User: The target is large ribosomal subunit protein bL25 from Hyphomicrobiales, possibly just one domain of it: MSESYTVKAELREKVGKGAARYLRRNNMVPAVIYGDKQDALPIAVPYKETFLKLHAGGFLTTVITIDVGGKQIKVLPKDYQLDVVKDTLTHVDYLRVSDRTLVTVRIPVHFENEDAAPGIKAKNGTLNVVHHDIEVHCPAEAIPEGFTLDASKLDMGDALHASDLKLPKGVSLSTDEDFVIATIVPPMSEEADEAEAGEAEDTEEK

The starting design is an 80-residue minibinder: DDKFEEKIYRELNLLRRLTRYVKTKKSLKFARLARRIKRKIKKELYYSTKDREFKRRVYNQIFLGIKYLNEYIKKIRKQQ

Where do they meet?

Reply: All structures and binding outcomes here are computed predictions, not measurements. The binder's first helix lies against the target's Asn128, Val129 and His132, with arginines reaching Glu114 and Asp115. Its first and second helices meet an acidic target helix running from about Glu190 to Ala200. The third covers the target's Leu54, Leu60, Tyr80 and Leu82 and extends to Pro108 and His110. Each step is compared with the template, meaning the best design so far.

User: What does K40R do?

Reply: Predicted binding is unchanged, so the template stays. In the binder's second helix, Lys40 rests against the target's Ala200, whereas arginine hydrogen-bonds to the backbone of Glu196 and Ala197. The positive charge is kept, and one contact seems to be traded for another of similar worth.

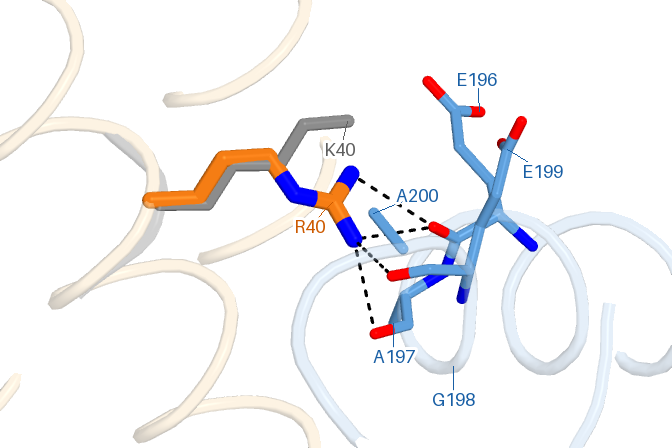
K40R near the target's Glu196, Ala197 and Ala200, with the old side chain gray, the new one orange and target residues blue. In every panel, a dashed line is a polar contact in that particular model; the text follows the consensus of the predictions, so the two can differ.

User: And L12E+R16M?

Reply: The modelled interaction gets much weaker, with no reliable placement of the binder, and the pair is dropped. In the first helix, Leu12 lies against the target's His132, while Arg16 forms a salt bridge with Glu114 and touches Val129. Glutamate puts charge in place of a nonpolar contact, and methionine cannot form the salt bridge. Either could be responsible.

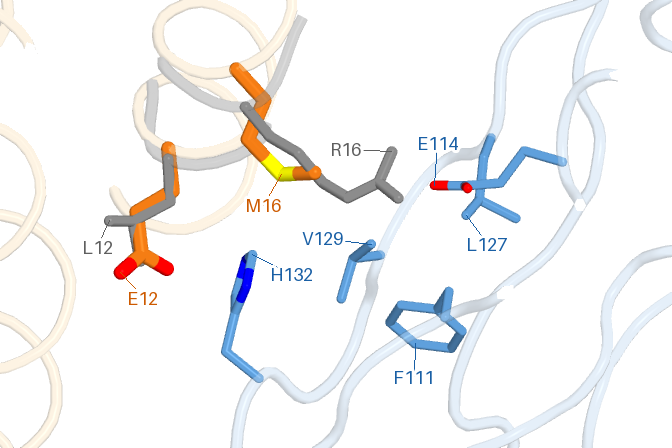
L12E+R16M with the target's Glu114, Val129 and His132.

User: What about N13S?

Reply: Predicted binding is reduced, and Asn13 stays. This first-helix residue hydrogen-bonds to the target's Asn128 and the backbone of Val129, and nestles against both. Serine keeps only the backbone bond, probably because it is too short to make the other contacts.

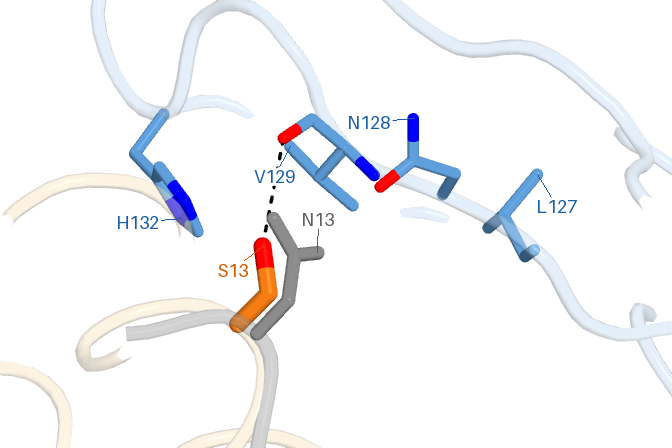
N13S beside the target's Asn128 and Val129.

User: How does R52Y+Q61L fare?

Reply: Predicted binding holds level, and neither edit is kept. Both are in the third helix. Arg52 has a salt bridge with the target's Asp79, a hydrogen bond to the Tyr80 backbone and contact with Gln81, while tyrosine only grazes Asp79 and Gln81. Leu61 gives up glutamine's hydrogen bond to the target's His132 backbone but lies against His132 and Asp133. Elsewhere, the binder's Asn60 gains contact with the target's Leu60, and the binder's Arg10 loses its salt bridge to Glu196. Gains and losses may cancel.

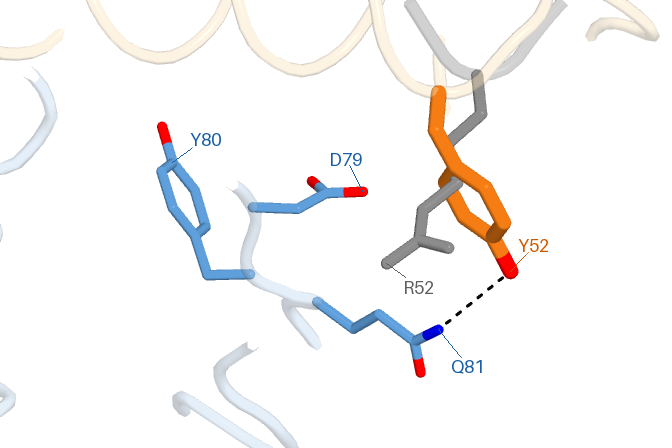
R52Y near the target's Asp79, Tyr80 and Gln81.

User: What happens with I37L?

Reply: The modelled interaction gets stronger, and this design becomes the template. In the second helix, Ile37 touches the target's Ala197, yet leucine makes no consistent target contact, so the contacts don't explain the gain. Leucine generally suits helices better than isoleucine and might steady the binder itself.

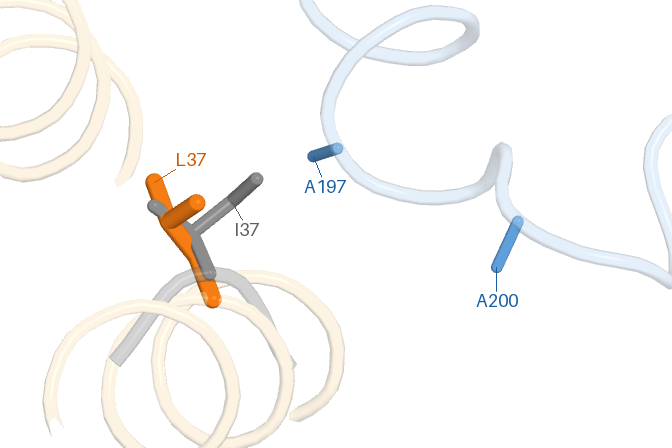
I37L near the target's Ala197 and Ala200.

User: What does N13E+Y68I give?

Reply: Predicted binding is greatly reduced, leaving no dependable bound structure, so the template stands. The binder's Asn13 hydrogen-bonds to the target's Asn128 and Val129, and glutamate is longer, charged and lacks the amide's donor group. In the third helix, Tyr68 lies against and hydrogen-bonds to the target's His110, a bond isoleucine cannot make. The serine result casts suspicion on position 13, but this pair doesn't separate the effects.

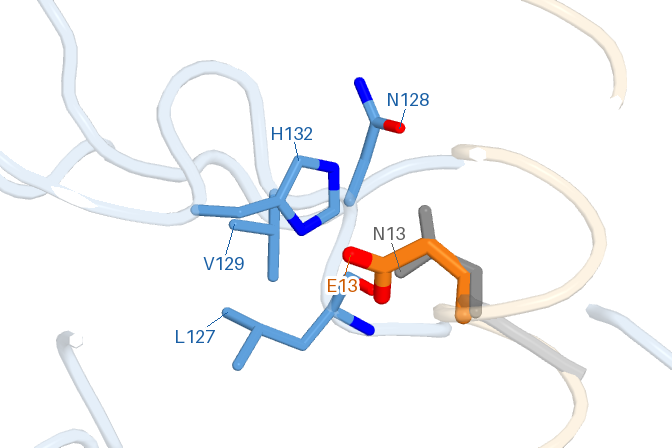
N13E with the target's Asn128, Val129 and His132.

User: And L18K+Q61N?

Reply: The modelled interaction becomes far weaker, with no trustworthy arrangement of the complex, and both edits are discarded. Leu18, in the first helix, sits against the target's Ala197, a small nonpolar surface that may suit lysine poorly. Asparagine at binder position 61 may be too short to reproduce glutamine's contacts with the target's His132. The blame cannot be assigned from this step.

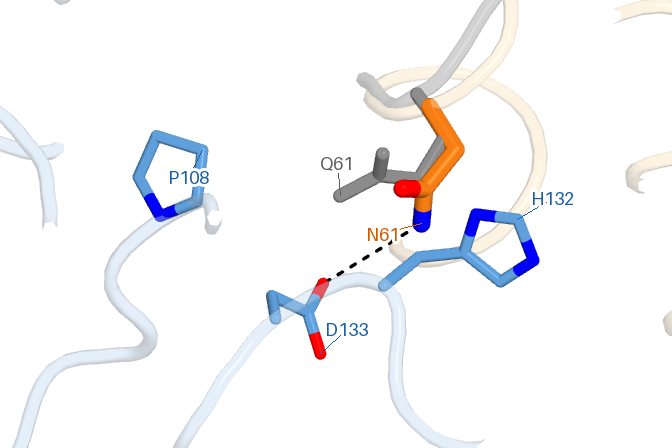
Q61N near the target's Pro108, His132 and Asp133.

User: What about R56L+Q61I?

Reply: Predicted binding is improved, and both edits enter the template. In the third helix, Arg56 forms a salt bridge with the target's Asp79 and lies against it, Leu60 and Tyr80. Leucine loses the bridge but stays against Asp79 and Tyr80. Ile61 likewise keeps contact with the target's His132 without glutamine's backbone hydrogen bond. The binder's Arg57 also goes from a salt bridge to simple contact with the target's Asp133. Compact nonpolar side chains may fit here at a lower cost in shedding water, though neither edit can be credited alone.

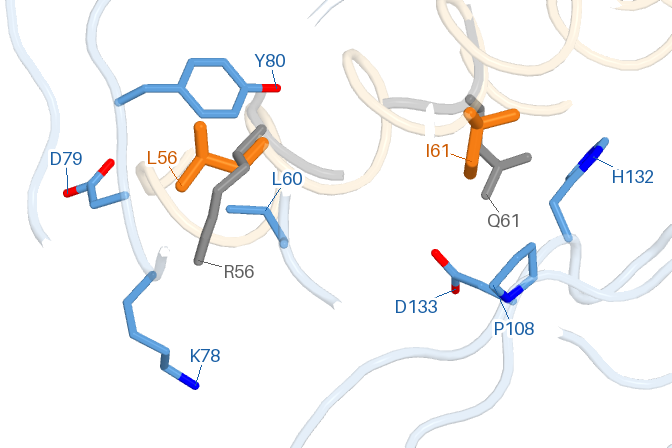
R56L+Q61I with the target's Leu60, Asp79, Tyr80 and His132.

User: How does K67Y do?

Reply: It leaves predicted binding unchanged and is not adopted at this step. Lys67, in the third helix, only brushes the target's Met1 and Ala56. Tyrosine settles against Ala56, but that small contact apparently adds little by itself.

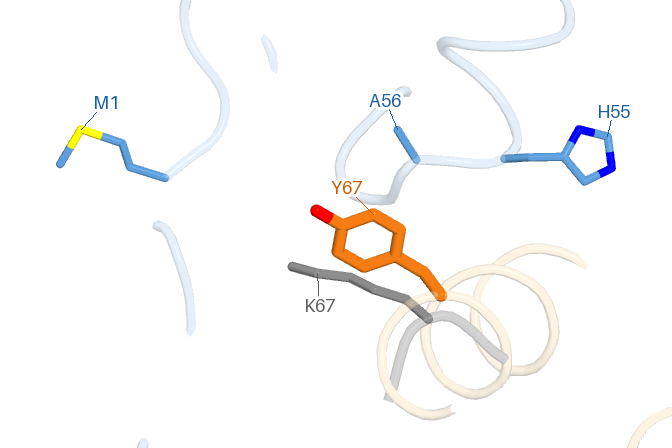
K67Y beside the target's Met1, His55 and Ala56.

User: What comes of Y21N+N60V?

Reply: Predicted binding is sharply reduced, the binder has no credible position, and the pair is rejected. In the first helix, Tyr21 lies along the target's Glu190 and Asp193 and hydrogen-bonds to Asp193, a reach asparagine probably cannot match. In the third, Asn60 touches the target's Leu60, and valine brings a branched shape with no polar group. Either change could matter.

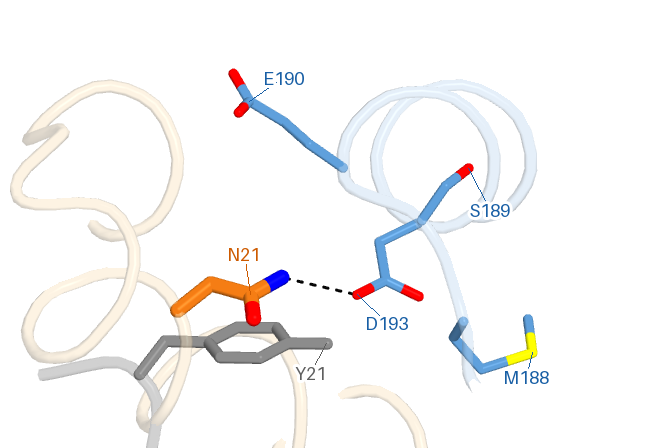
Y21N near the target's Glu190 and Asp193.

User: And N60D?

Reply: The modelled interaction again gets much weaker, with no reliable complex, so Asn60 stays. Aspartate is almost the same size, but it brings a negative charge next to the target's nonpolar Leu60. It also lacks the amide, which hydrogen-bonds to the target's Tyr80 in the starting design. A neutral polar group seems to suit this spot, which would fit the valine result too.

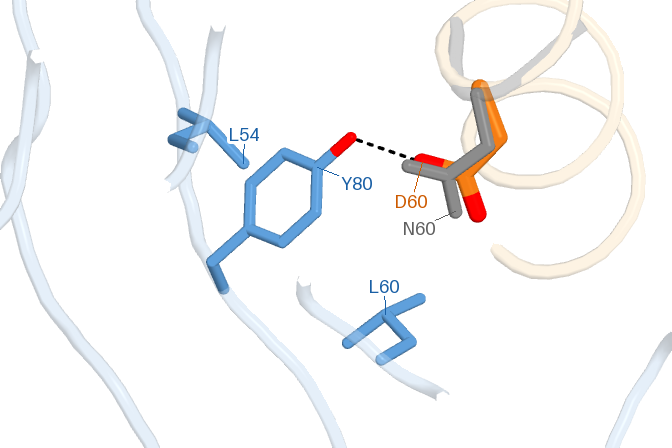
N60D among the target's Leu54, Leu60 and Tyr80.

User: What does L18K+L33I do?

Reply: It greatly reduces predicted binding, no convincing placement emerges, and the template is retained. The binder's Leu18 and Leu33 both touch the target's Ala197, and Leu33, from the second helix, also meets Glu194. Isoleucine changes the shape of that contact, while lysine adds charge. L18K appears in both this collapse and an earlier one, making it the likelier culprit, though it is not tested alone.

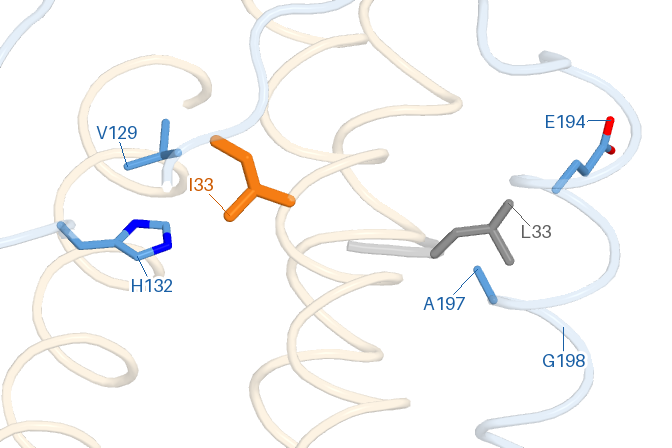
L33I, with the variant laid onto the earlier design's pose, near the target's Glu194 and Ala197.

User: What about L33N+K42I?

Reply: There is no real change in predicted binding, so neither is carried forward. Asn33 keeps contact with the target's Ala197 but loses Glu194. Also in the second helix, Ile42 exchanges lysine's salt bridge with the target's Asp87 for contact with Val84. Elsewhere, the binder's Leu18 gains contact with the target's Asp193, and its Arg57 regains the Asp133 salt bridge. Position 33 appears not to require leucine, although the edits may offset each other.

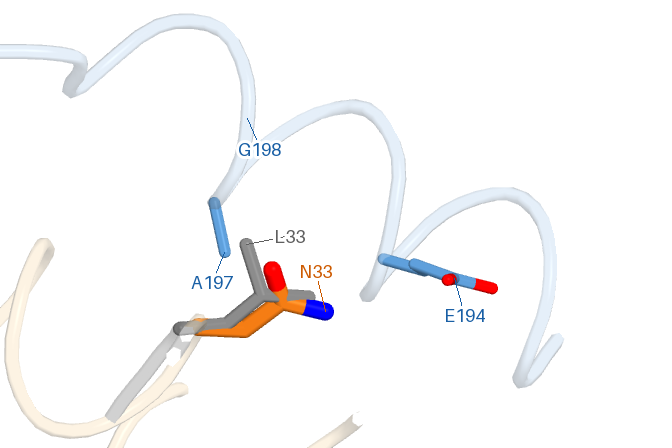
L33N beside the target's Glu194 and Ala197.

User: How does Y68R fare?

Reply: Predicted binding is unchanged, and the template keeps Tyr68. Arginine only skims the target's His110, giving up tyrosine's hydrogen bond and close fit. Those contacts therefore seem dispensable, which points further toward position 13 as the trouble in N13E+Y68I.

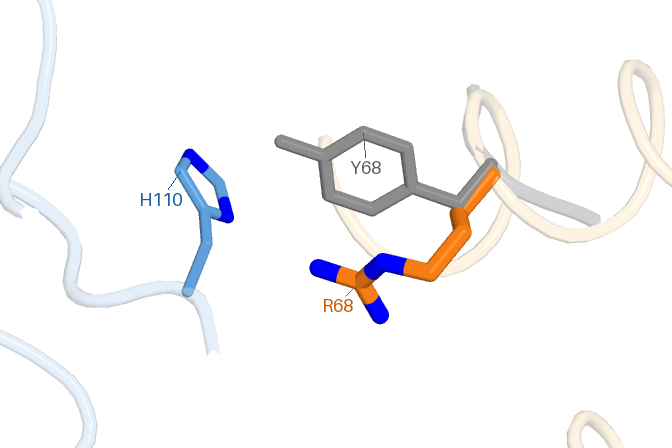
Y68R next to the target's His110.

User: And L56Y?

Reply: The modelled interaction gets weaker, so Leu56 remains. Leucine lies against the target's Asp79 and Tyr80, while tyrosine keeps only Tyr80 of these and hydrogen-bonds to the backbone of Tyr80 and Leu82. The binder's Arg57 regains its Asp133 salt bridge, but its Tyr46 loses contact with the target's Asp83. The rigid ring may fit less well than leucine, at a cost the added polar bonds do not repay.

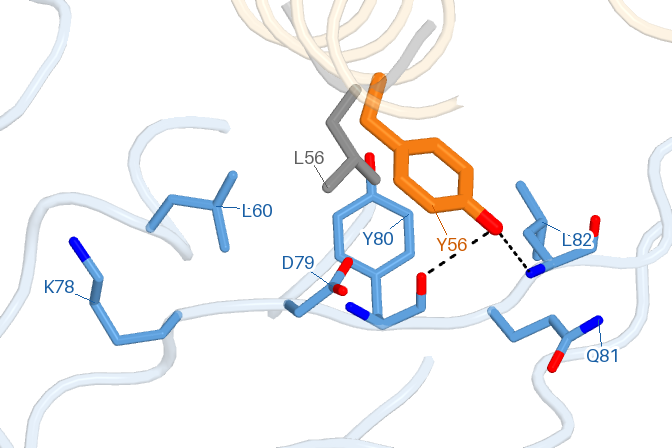
L56Y near the target's Asp79, Tyr80 and Leu82.

User: What happens with K42M+K67Y?

Reply: Predicted binding is improved, and the pair joins the template. Met42 trades lysine's salt bridge with the target's Asp87 for contact with Val84, and Tyr67 now rests on both Met1 and Ala56, which lysine only brushes. The binder's Tyr59 also gains contact with Val84, while its Asn13 stops pressing against the target's Val129 and its Tyr68 loses the His110 hydrogen bond. Since K67Y alone makes no difference, Met42 or the combination is the likely source, perhaps through better coverage of the nonpolar Val84.

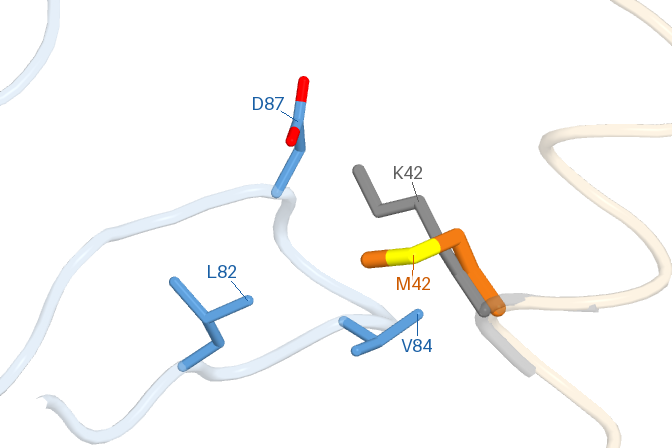
K42M with the target's Leu82, Val84 and Asp87.

User: What does S48K do?

Reply: Predicted binding stays about the same, and the edit is left out. Position 48 is in a binder loop, where neither serine nor lysine makes lasting target contact. The binder's Arg36 loses its salt bridge with the target's Glu201, and its Tyr59 loses contact with Val84, without evident cost.

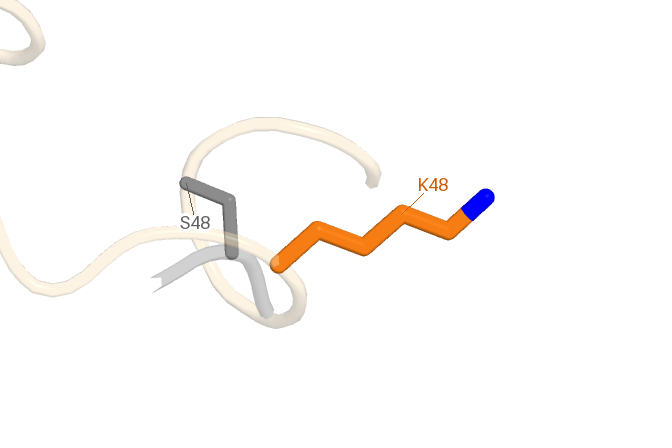
S48K, with no target residue close enough to be drawn.

User: Which design is best overall?

Reply: It is the template carrying I37L+K42M+R56L+Q61I+K67Y. Its predicted binding is greatly improved over the start, and its interface is modelled with confidence.

Its sequence is: DDKFEEKIYRELNLLRRLTRYVKTKKSLKFARLARRLKRKIMKELYYSTKDREFKLRVYNIIFLGIYYLNEYIKKIRKQQ

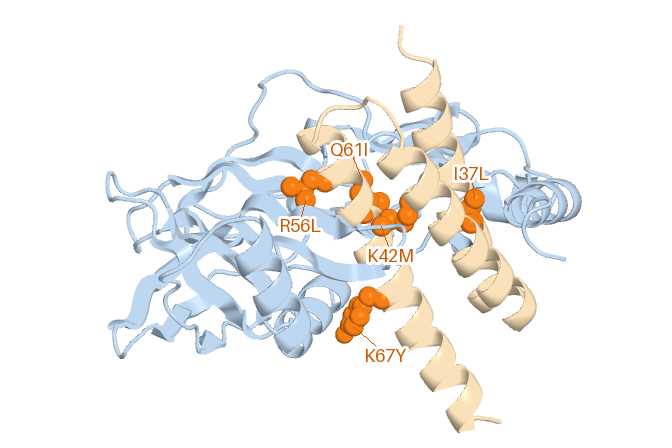
The whole final complex, with the target pale blue, the binder pale orange and side chains that differ from the start as orange spheres.

User: So what does this target want from a binder?

Reply: The predictions favor neutral amides at binder positions 13 and 60, with Asn13 bonding to the target's Asn128 and Val129, and Asn60 meeting its Leu60 and Tyr80. They also favor leucine at 37, for reasons the contacts leave unclear. From paired edits, they favor nonpolar side chains at 42, 56 and 61: methionine against the target's Val84, leucine against Tyr80 and isoleucine against His132, with Tyr67 alongside over Met1 and Ala56.

The binder's Leu12, Arg16, Leu18 and Tyr21 look worth keeping, though that evidence also comes only from pairs. Its Arg10, Arg17 and Arg20 complement acidic target residues, and its Phe63 covers the target's Leu54, Tyr80 and Leu82, but none of these is edited. Binder positions 40, 48 and 68 tolerate the replacements tried.

The predictions argue against serine at 13, aspartate at 60, tyrosine at 56 and probably glutamate at 13 and lysine at 18. An extra hydrogen bond or salt bridge is no guarantee of stronger modelled binding, and a side chain's fit to its local surface appears to matter more.